# Nanobody substitutions against a Bacteroidota hydroxymyristoyl-ACP dehydratase

Target, hydroxymyristoyl-ACP dehydratase from Bacteroidota: MGIFEKALISGDELLEYIPQRCPFVMVDSYYGKRELSSFTGLTVRDGNVLTDGNLFSESGLIEHMAQSAAVSAGVDFIARGSSVPKGFIGAVSKMKIRMLPEVGKKLNTTITEIQKFQGISLVSAKVECEDQIVAECELKIFLQENE

Starting nanobody, numbered sequentially along the chain: QVQLVESGGGLVQAGGSLRLSCAVSGRTGSITAMGWFRQAPGKEREFVAGINWRRGKTYVADSAKGRFTISRDNAKNSVYLQMDSLKPEDTALYYCAANSIAYDPDEDTYSVQLYWGQGTQVTVSS

The predicted pose of the binder on its target:
């Protein structure tokens, strides 16, 4: 069975790992982790707040990669017994966007850990649609703890 | 940095109307979308209405369709939620939220953050 075939966490279950709520959620599936890579997904929908007509926007892709990294870090956080973060701050660098996906298309995203220190995760992100790379970047994700 | 201040909440009888306002300040050019969310005691925060900042397309949750309207006033840097035909089930703390992507050309980086206001209480009596 391929990695992107059955989600481990999807839909409303994902909301326990991020503070965003629909239509501000730009990730709808988590397929798990293999070694240093985590796998996420999104089906592009007309009802998403960052969909522009028939296309998922550049801002939407940036959010998708950031939220995917946050979900991946949040799953690890919860697995260690920590509480759900109240939010996240993402710093995105080395951004490359090759195309904007159409409504109805499924995004398959790989988040690969480069380094982790003091609550900051440095990762790379690669977004594929129909086996073609549509976007990639590096991200620093800082999860905002509850008080 | 983006700051959000909600106002307009209060006590109203069922069937009545209220208009909520969210005053937006700071780095408003980085806003990509805004929305209204609500949370009743013991329940999860839920979406009410949202607006794409660049295009102005609006979104309304099924529970509020036909009754609530989101709008904005760019001159006042404000977002509004007009709530009509209010029901006791609409009683909640209402939050304004803003999605932000800020570009730093010196570092060639984007800062991605979600901002929340402090909330304004809406209470609908039966």
């Amino acid at each position: 069975m391929g990695i992107f075939e059955k989600a481990l966490i999807s839909g409303d279950e994902l909301l326990e790992y991020i503070p965003q709520r629909c239509p501000f959620v730009m990730v709808d599936s988590y397929y798990g982790k293999r070694e240093l890579s985590s796998f996420t997904g999104l089906t592009v929908r007309d009802g998403n707040v960052l969909t522009d007509g028939n296309l998922f926007s550049e801002s939407g892709l940036i959010e998708h990669m950031a939220q995917s990294a946050a979900v991946s870090a949040g799953v690890d956080f919860i697995a260690r017994g920590s509480s759900v973060p109240k939010g996240f701050i993402g710093a995105v660098s080395k951004m490359k966007i090759r195309m904007l996906p159409e409504v109805g298309k499924k995004l398959n995203t790989t988040i690969t850990e480069i380094q982790k220190f003091q609550g900051i995760s440095l990762v790379s992100a690669k977004v594929e649609c129909e086996d073609q790379i549509v976007a990639e970047c590096e991200l620093k994700i800082f999860l905002q703890e509850n008080e | 940095q983006v700051q959000l201040v909600e106002s307009g909440g209060g006590l109203v009888q069922a069937g009545g109307s209220l208009r909520l306002s969210c005053a937006v300040s700071g780095r408003t050019g980085s806003i990509t979308a805004m929305g209204w969310f609500r949370q009743a005691p013991g329940k999860e925060r839920e979406f009410v209405a949202g607006i794409n900042w660049r295009r102005g397309k609006t979104y309304v949750a099924d529970s509020a369709k036909g009754r609530f309207t989101i709008s904005r006033d760019n001159a006042k840097n404000s977002v509004y939620l007009q709530m009509d035909s209010l029901k006791p089930e609409d009683t909640a703390l209402y939050y304004c939220a803003a999605n932000s992507i800020a570009y730093d050309p010196d570092e060639d980086t984007y800062s991605v953050q979600l901002y929340w206001g402090q909330g304004t209480q809406v209470t609908v009596s039966s």

All structures and binding effects described here are computed rather than measured, and may be mistaken.

## 1. Ile101 to Tyr

Changing Ile101 to Tyr in the binder's CDR3 is predicted to impair binding severely. Both side chains rest against the target's helical residues Ser59 and Ile62, but with Tyr the neighboring Thr109 and Tyr110 lose target Ser93 and Ile62, respectively. Binder Arg55 also loses its salt bridge to target Asp52, which hydrogen-bonds to binder Asn52 instead. The ring may be too bulky here, displacing the rest of the loop. The starting design remains the incumbent.

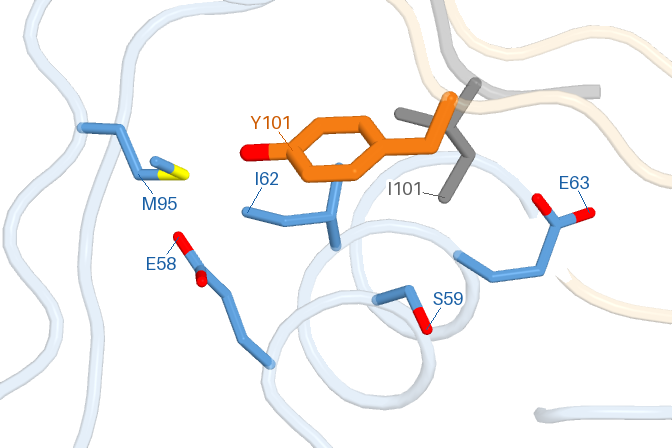
Ile101 to Tyr near target Ser59, Ile62 and Glu63, with the old side chain in gray, the new one in orange and target residues in blue. In every panel, a dashed line is a polar contact in that particular model; the text follows the consensus of the predictions, so the two can differ.

## 2. Val112 to Lys

With CDR3 Val112 changed to Lys, predicted binding is essentially unchanged. Val touches target Ala66 and forms a backbone hydrogen bond with target Gly90. Lys keeps Ala66, reaches Ile89 and forms a salt bridge with Glu63, but gives up the backbone bond. Elsewhere, gains such as binder Thr32 meeting target Ser59 accompany losses such as the Arg55 salt bridge. These changes appear to cancel, and Val stays.

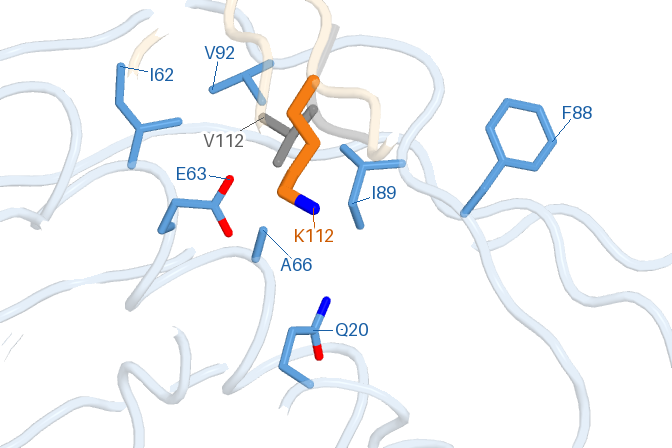
Val112 to Lys, shown with target Glu63, Ala66 and Ile89.

## 3. Tyr59 to Trp and Tyr110 to Val

Together, Tyr59 to Trp in CDR2 and Tyr110 to Val in CDR3 are predicted to impair binding greatly. In the incumbent, Tyr59 lies against target Gly47 and Val49 and hydrogen-bonds to the backbone of Asn48. Tyr110 contacts target Ile62 and Met95 and pairs with the backbone of Val92. The new design cannot be placed reliably on the target, so its contacts are unknown. Trp could crowd one site or Val could underfill the other, and neither substitution is kept.

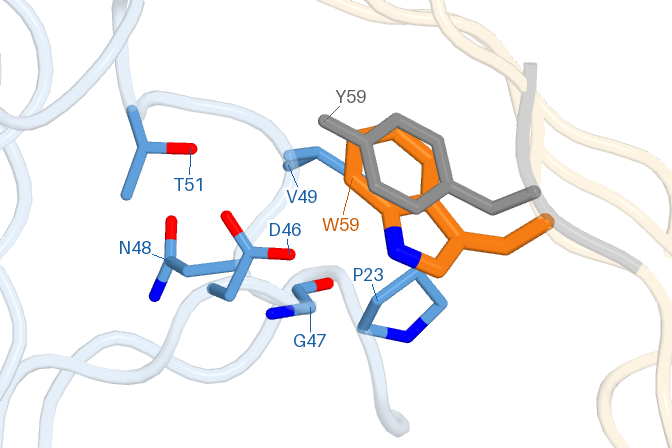
Tyr59 to Trp, shown with target Gly47, Asn48 and Val49.

## 4. Ala33 to Val and Val112 to Pro

Ala33 to Val in CDR1, combined with Val112 to Pro in CDR3, is predicted to improve binding. Val33 keeps the alanine's contacts with target Phe24 and Val49 and extends to Leu50. Pro112, which has no backbone NH to donate, trades Ala66 and the Gly90 hydrogen bond for contact with target Val92. Binder Ala97 and Leu114 also close in on Phe24, while Lys57 loses its salt bridge to target Asp46.

Fuller nonpolar packing plausibly outweighs the lost polar bonds, although this design cannot divide the credit between the substitutions. Both enter the new incumbent.

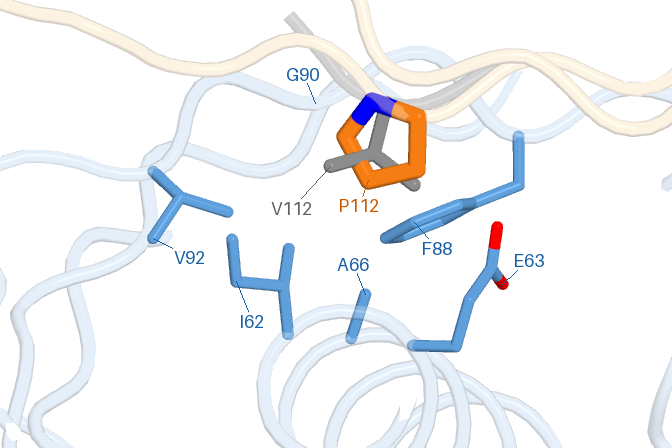
Val112 to Pro, shown with target Ala66, Gly90 and Val92.

## 5. Arg55 to Asn

Replacing Arg55 with Asn in CDR2 is predicted to improve binding. Arg lies against target Asp52 and forms a salt bridge with it, whereas Asn hydrogen-bonds to the backbone of target Thr51. Binder Thr32 also gains contact with target Ser59. A shorter, neutral amide may fit this loop at less cost than a long, flexible, charged side chain. Asn55 is carried forward.

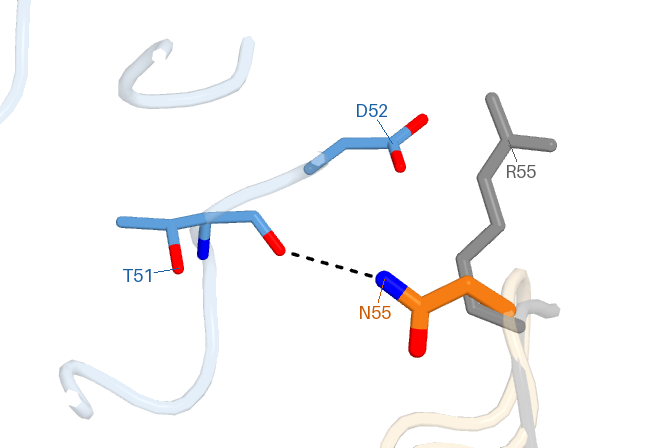
Arg55 to Asn, shown with target Thr51 and Asp52.

## 6. Ser100 to Lys

The design with CDR3 Ser100 changed to Lys is predicted to impair binding relative to the incumbent. Both residues only graze target Glu63, and the new positive charge forms no salt bridge with it. Meanwhile, binder Thr32 loses target Ser59 and Pro112 loses target Val92. The longer side chain may disturb the loops without adding anything in return, so Ser is retained.

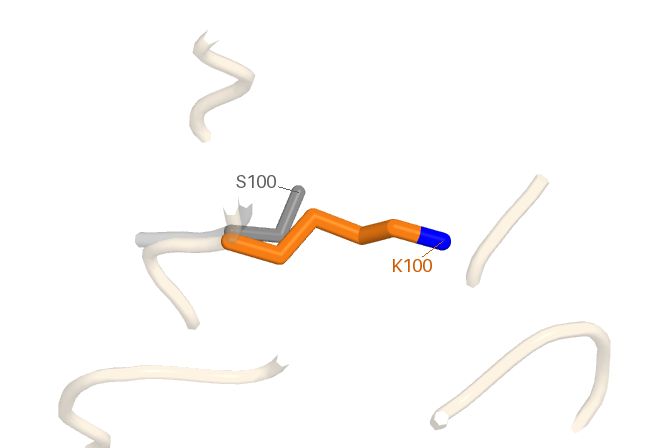
Ser100 to Lys, with no target residue near enough to be drawn.

## 7. Ala97 to Asp and Ser111 to Tyr

The CDR3 substitutions Ala97 to Asp and Ser111 to Tyr are jointly predicted to impair binding sharply. Ala97 sits against target Phe24, which Asp hardly reaches. Tyr111 makes firmer contact with target Ala91 than Ser does, but binder Thr32, Val33 and Leu114 lose target Ser59, Val49 and Phe24, respectively. A carboxylate beside the nonpolar Phe24 ring is a plausible cause, though the bulk of Tyr may also matter. The incumbent stands.

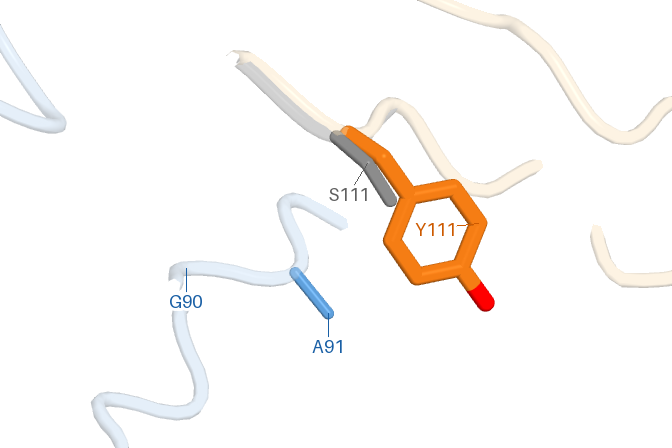
Ser111 to Tyr, shown with target Gly90 and Ala91.

## 8. Asn99 to Leu

Leu in place of CDR3 Asn99 is predicted to improve binding. In the incumbent, Asn touches target Phe24 but no longer makes the hydrogen bond to Glu63 seen in the starting design. Leu lies against both Phe24 and Glu63. A nonpolar side chain of similar size probably suits the aromatic ring better and avoids burying an amide that has no partner on the target. This design becomes the incumbent.

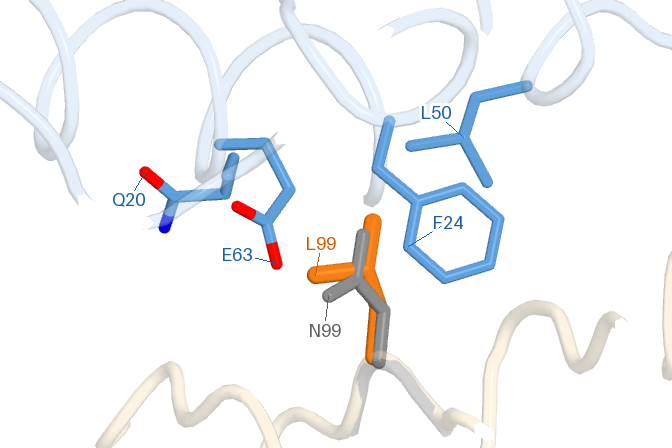
Asn99 to Leu, shown with target Phe24, Leu50 and Glu63.

## 9. Ser111 to Gly

Changing CDR3 Ser111 to Gly has no appreciable predicted effect on binding. Ser skims Gly90 and Ala91 on the target strand, and Gly skims only Gly90. The hydroxyl seems to contribute little, and the extra backbone freedom brings no evident gain. The incumbent keeps Ser.

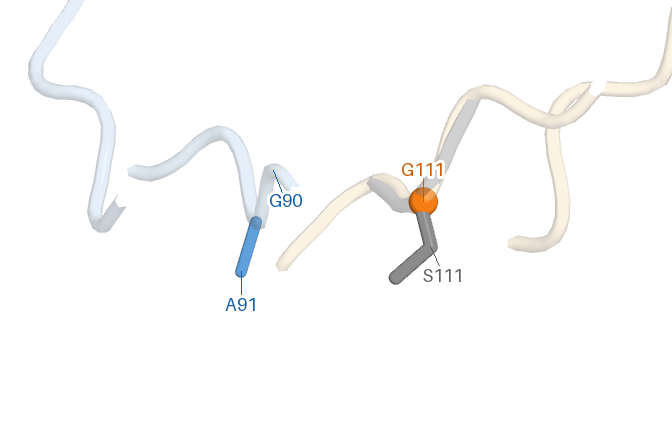
Ser111 to Gly, shown with target Gly90 and Ala91.

## 10. Ala97 to Leu and Ile101 to Asn

Combining Ala97 to Leu with Ile101 to Asn, both in CDR3, is predicted to impair binding by a wide margin. Leu97 presses against target Phe24, which Ala now only brushes. Framework Phe47 also gains that ring, but binder Leu114 loses it. Asn101 keeps target Ile62 and loses Ser59. Leu97 may crowd out Leu114, and Asn may be too polar to replace Ile against the helix, but the two effects cannot be separated. Both substitutions are dropped.

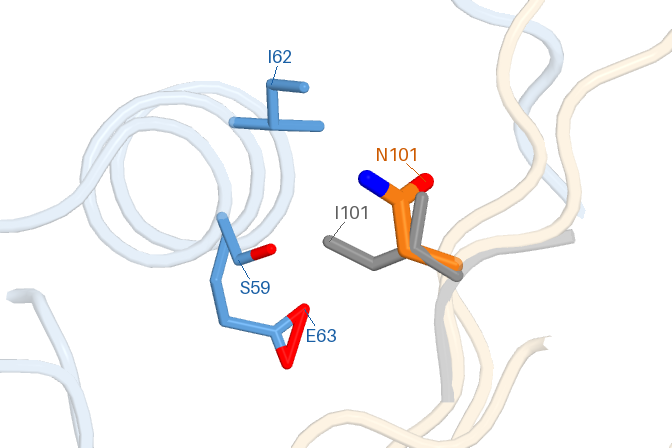
Ile101 to Asn, shown with target Ser59, Ile62 and Glu63.

## 11. Arg54 to His

When CDR2 Arg54 becomes His, predicted binding stays about level. Arg hydrogen-bonds to target Ser59, while His makes only marginal contact with target Asp52. The lost bond apparently matters little, perhaps because water can satisfy the same groups. Arg remains in the incumbent.

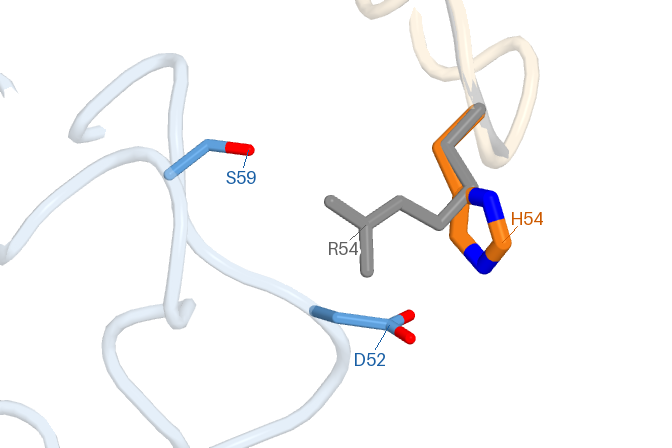
Arg54 to His, shown with target Asp52 and Ser59.

## 12. Ser111 to Asn

Ser111 to Asn in CDR3 is predicted to leave binding much as it is. Like Ser, Asn has only glancing contact with target Gly90 and Ala91. Taken with the Gly design, this suggests that small residues are interchangeable here. The substitution is not adopted.

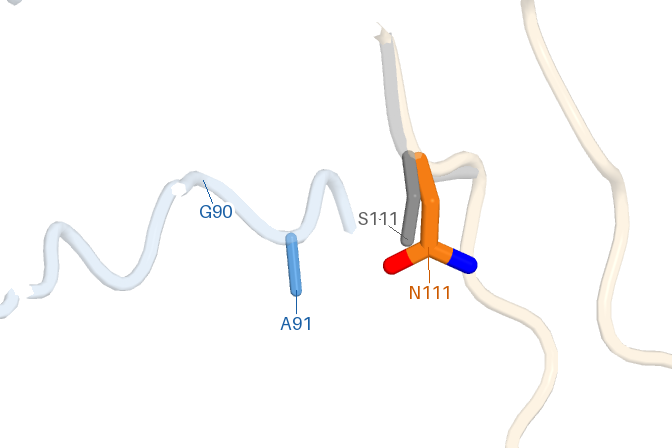
Ser111 to Asn, shown with target Gly90 and Ala91.

## 13. Asn55 to Gln

Lengthening CDR2 Asn55 to Gln makes little difference to predicted binding. The hydrogen bond to the backbone of target Thr51 gives way to a hydrogen bond and packing with target Asp52. Either neutral amide evidently finds a partner on this loop, so the exact partner seems unimportant. Asn is kept.

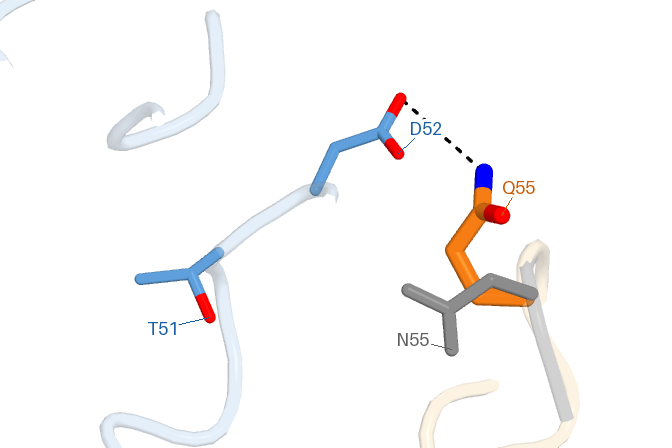
Asn55 to Gln, shown with target Thr51 and Asp52.

## 14. Asp108 to Asn

The CDR3 substitution Asp108 to Asn is predicted neither to improve nor to impair binding noticeably. Both residues lie at the fringe of the interface, scarcely meeting target Val92 and Ser93. The negative charge seems to play little part there, and the incumbent is unchanged.

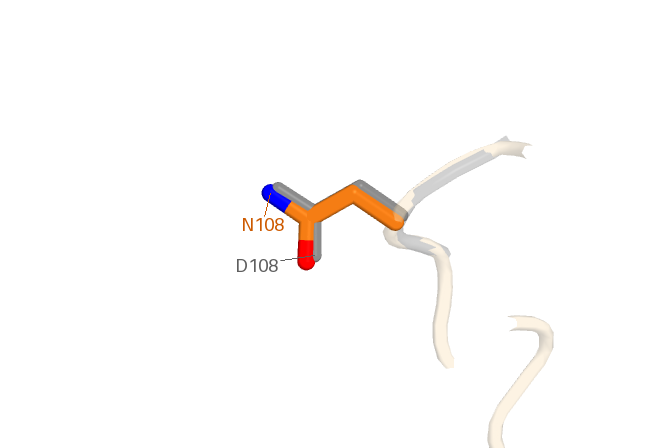
Asp108 to Asn, with no target residue within drawing range.

## 15. Pro112 to Val

Returning CDR3 Pro112 to Val is predicted to impair binding. In the incumbent, Pro contacts both Ala66 and Val92 of the target. Val keeps Ala66 and restores the backbone hydrogen bond with Gly90, but loses Val92. This single substitution supports a contribution from Pro itself, possibly through its fit between helix and strand or through stiffening of the loop. Pro stays.

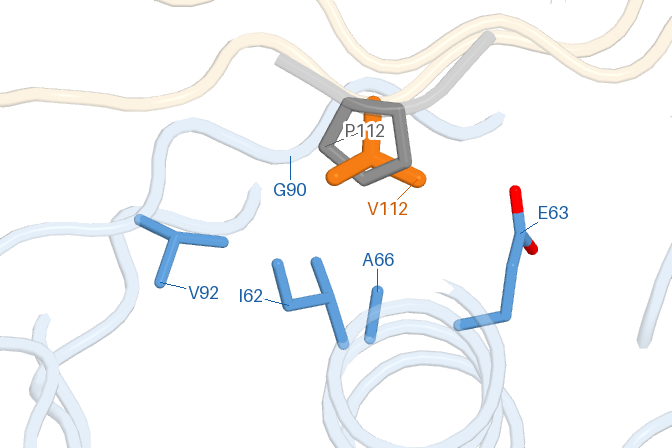
Pro112 to Val, shown with target Ala66, Gly90 and Val92.

## 16. Asp108 to Thr

With Thr replacing CDR3 Asp108, the binding prediction hardly moves. Thr, like Asp and Asn, makes only faint contact with target Val92 and Ser93. Neither charge nor branching appears to matter at this position, and Asp is retained.

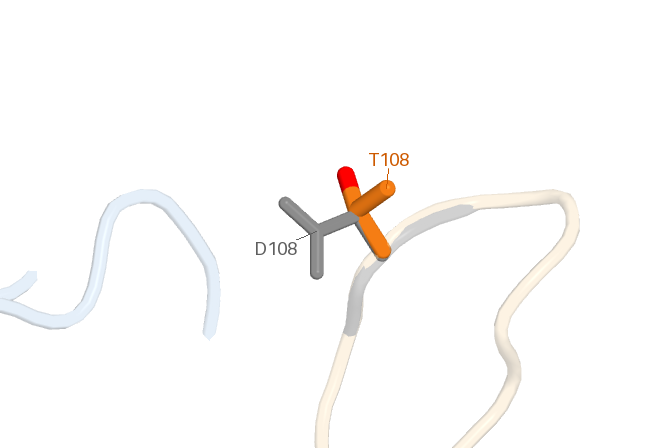
Asp108 to Thr, with no target residue close enough to appear.

## Final design and the target's preferences

The best design is design 8, which carries Ala33 to Val, Arg55 to Asn, Asn99 to Leu and Val112 to Pro. It is predicted to bind far better than the starting nanobody, and its interface is modelled with confidence.

Final sequence: QVQLVESGGGLVQAGGSLRLSCAVSGRTGSITVMGWFRQAPGKEREFVAGINWRNGKTYVADSAKGRFTISRDNAKNSVYLQMDSLKPEDTALYYCAALSIAYDPDEDTYSPQLYWGQGTQVTVSS

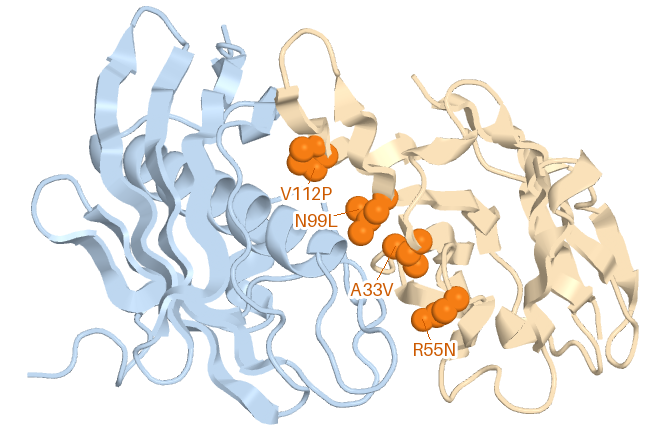
The final complex, with the target in pale blue, the binder in pale orange and the side chains that differ from the start as orange spheres.

The predictions favor nonpolar cover for target Phe24 and its neighbors Val49 and Leu50. Binder Val33, Phe37, Leu99 and Leu114 surround Phe24, and the benefit of an aliphatic side chain is clearest at position 99. Against the target helix and strand, the predictions favor Ile at 101 and Pro at 112. On the loop bearing target Thr51 and Asp52, they favor a neutral amide at binder position 55 over Arg.

Binder Tyr59 and Tyr110 are best kept, since replacing them together leaves no reliable modelled complex. The predictions also argue against Tyr at 101 and Lys at 100. Enlarging Ala97 calls for caution, although it is tested only alongside other substitutions. Binder positions 54 and 108 tolerate the polar replacements tried, and 111 tolerates small residues. Overall, well-fitted nonpolar packing counts for more in these predictions than making or keeping a salt bridge.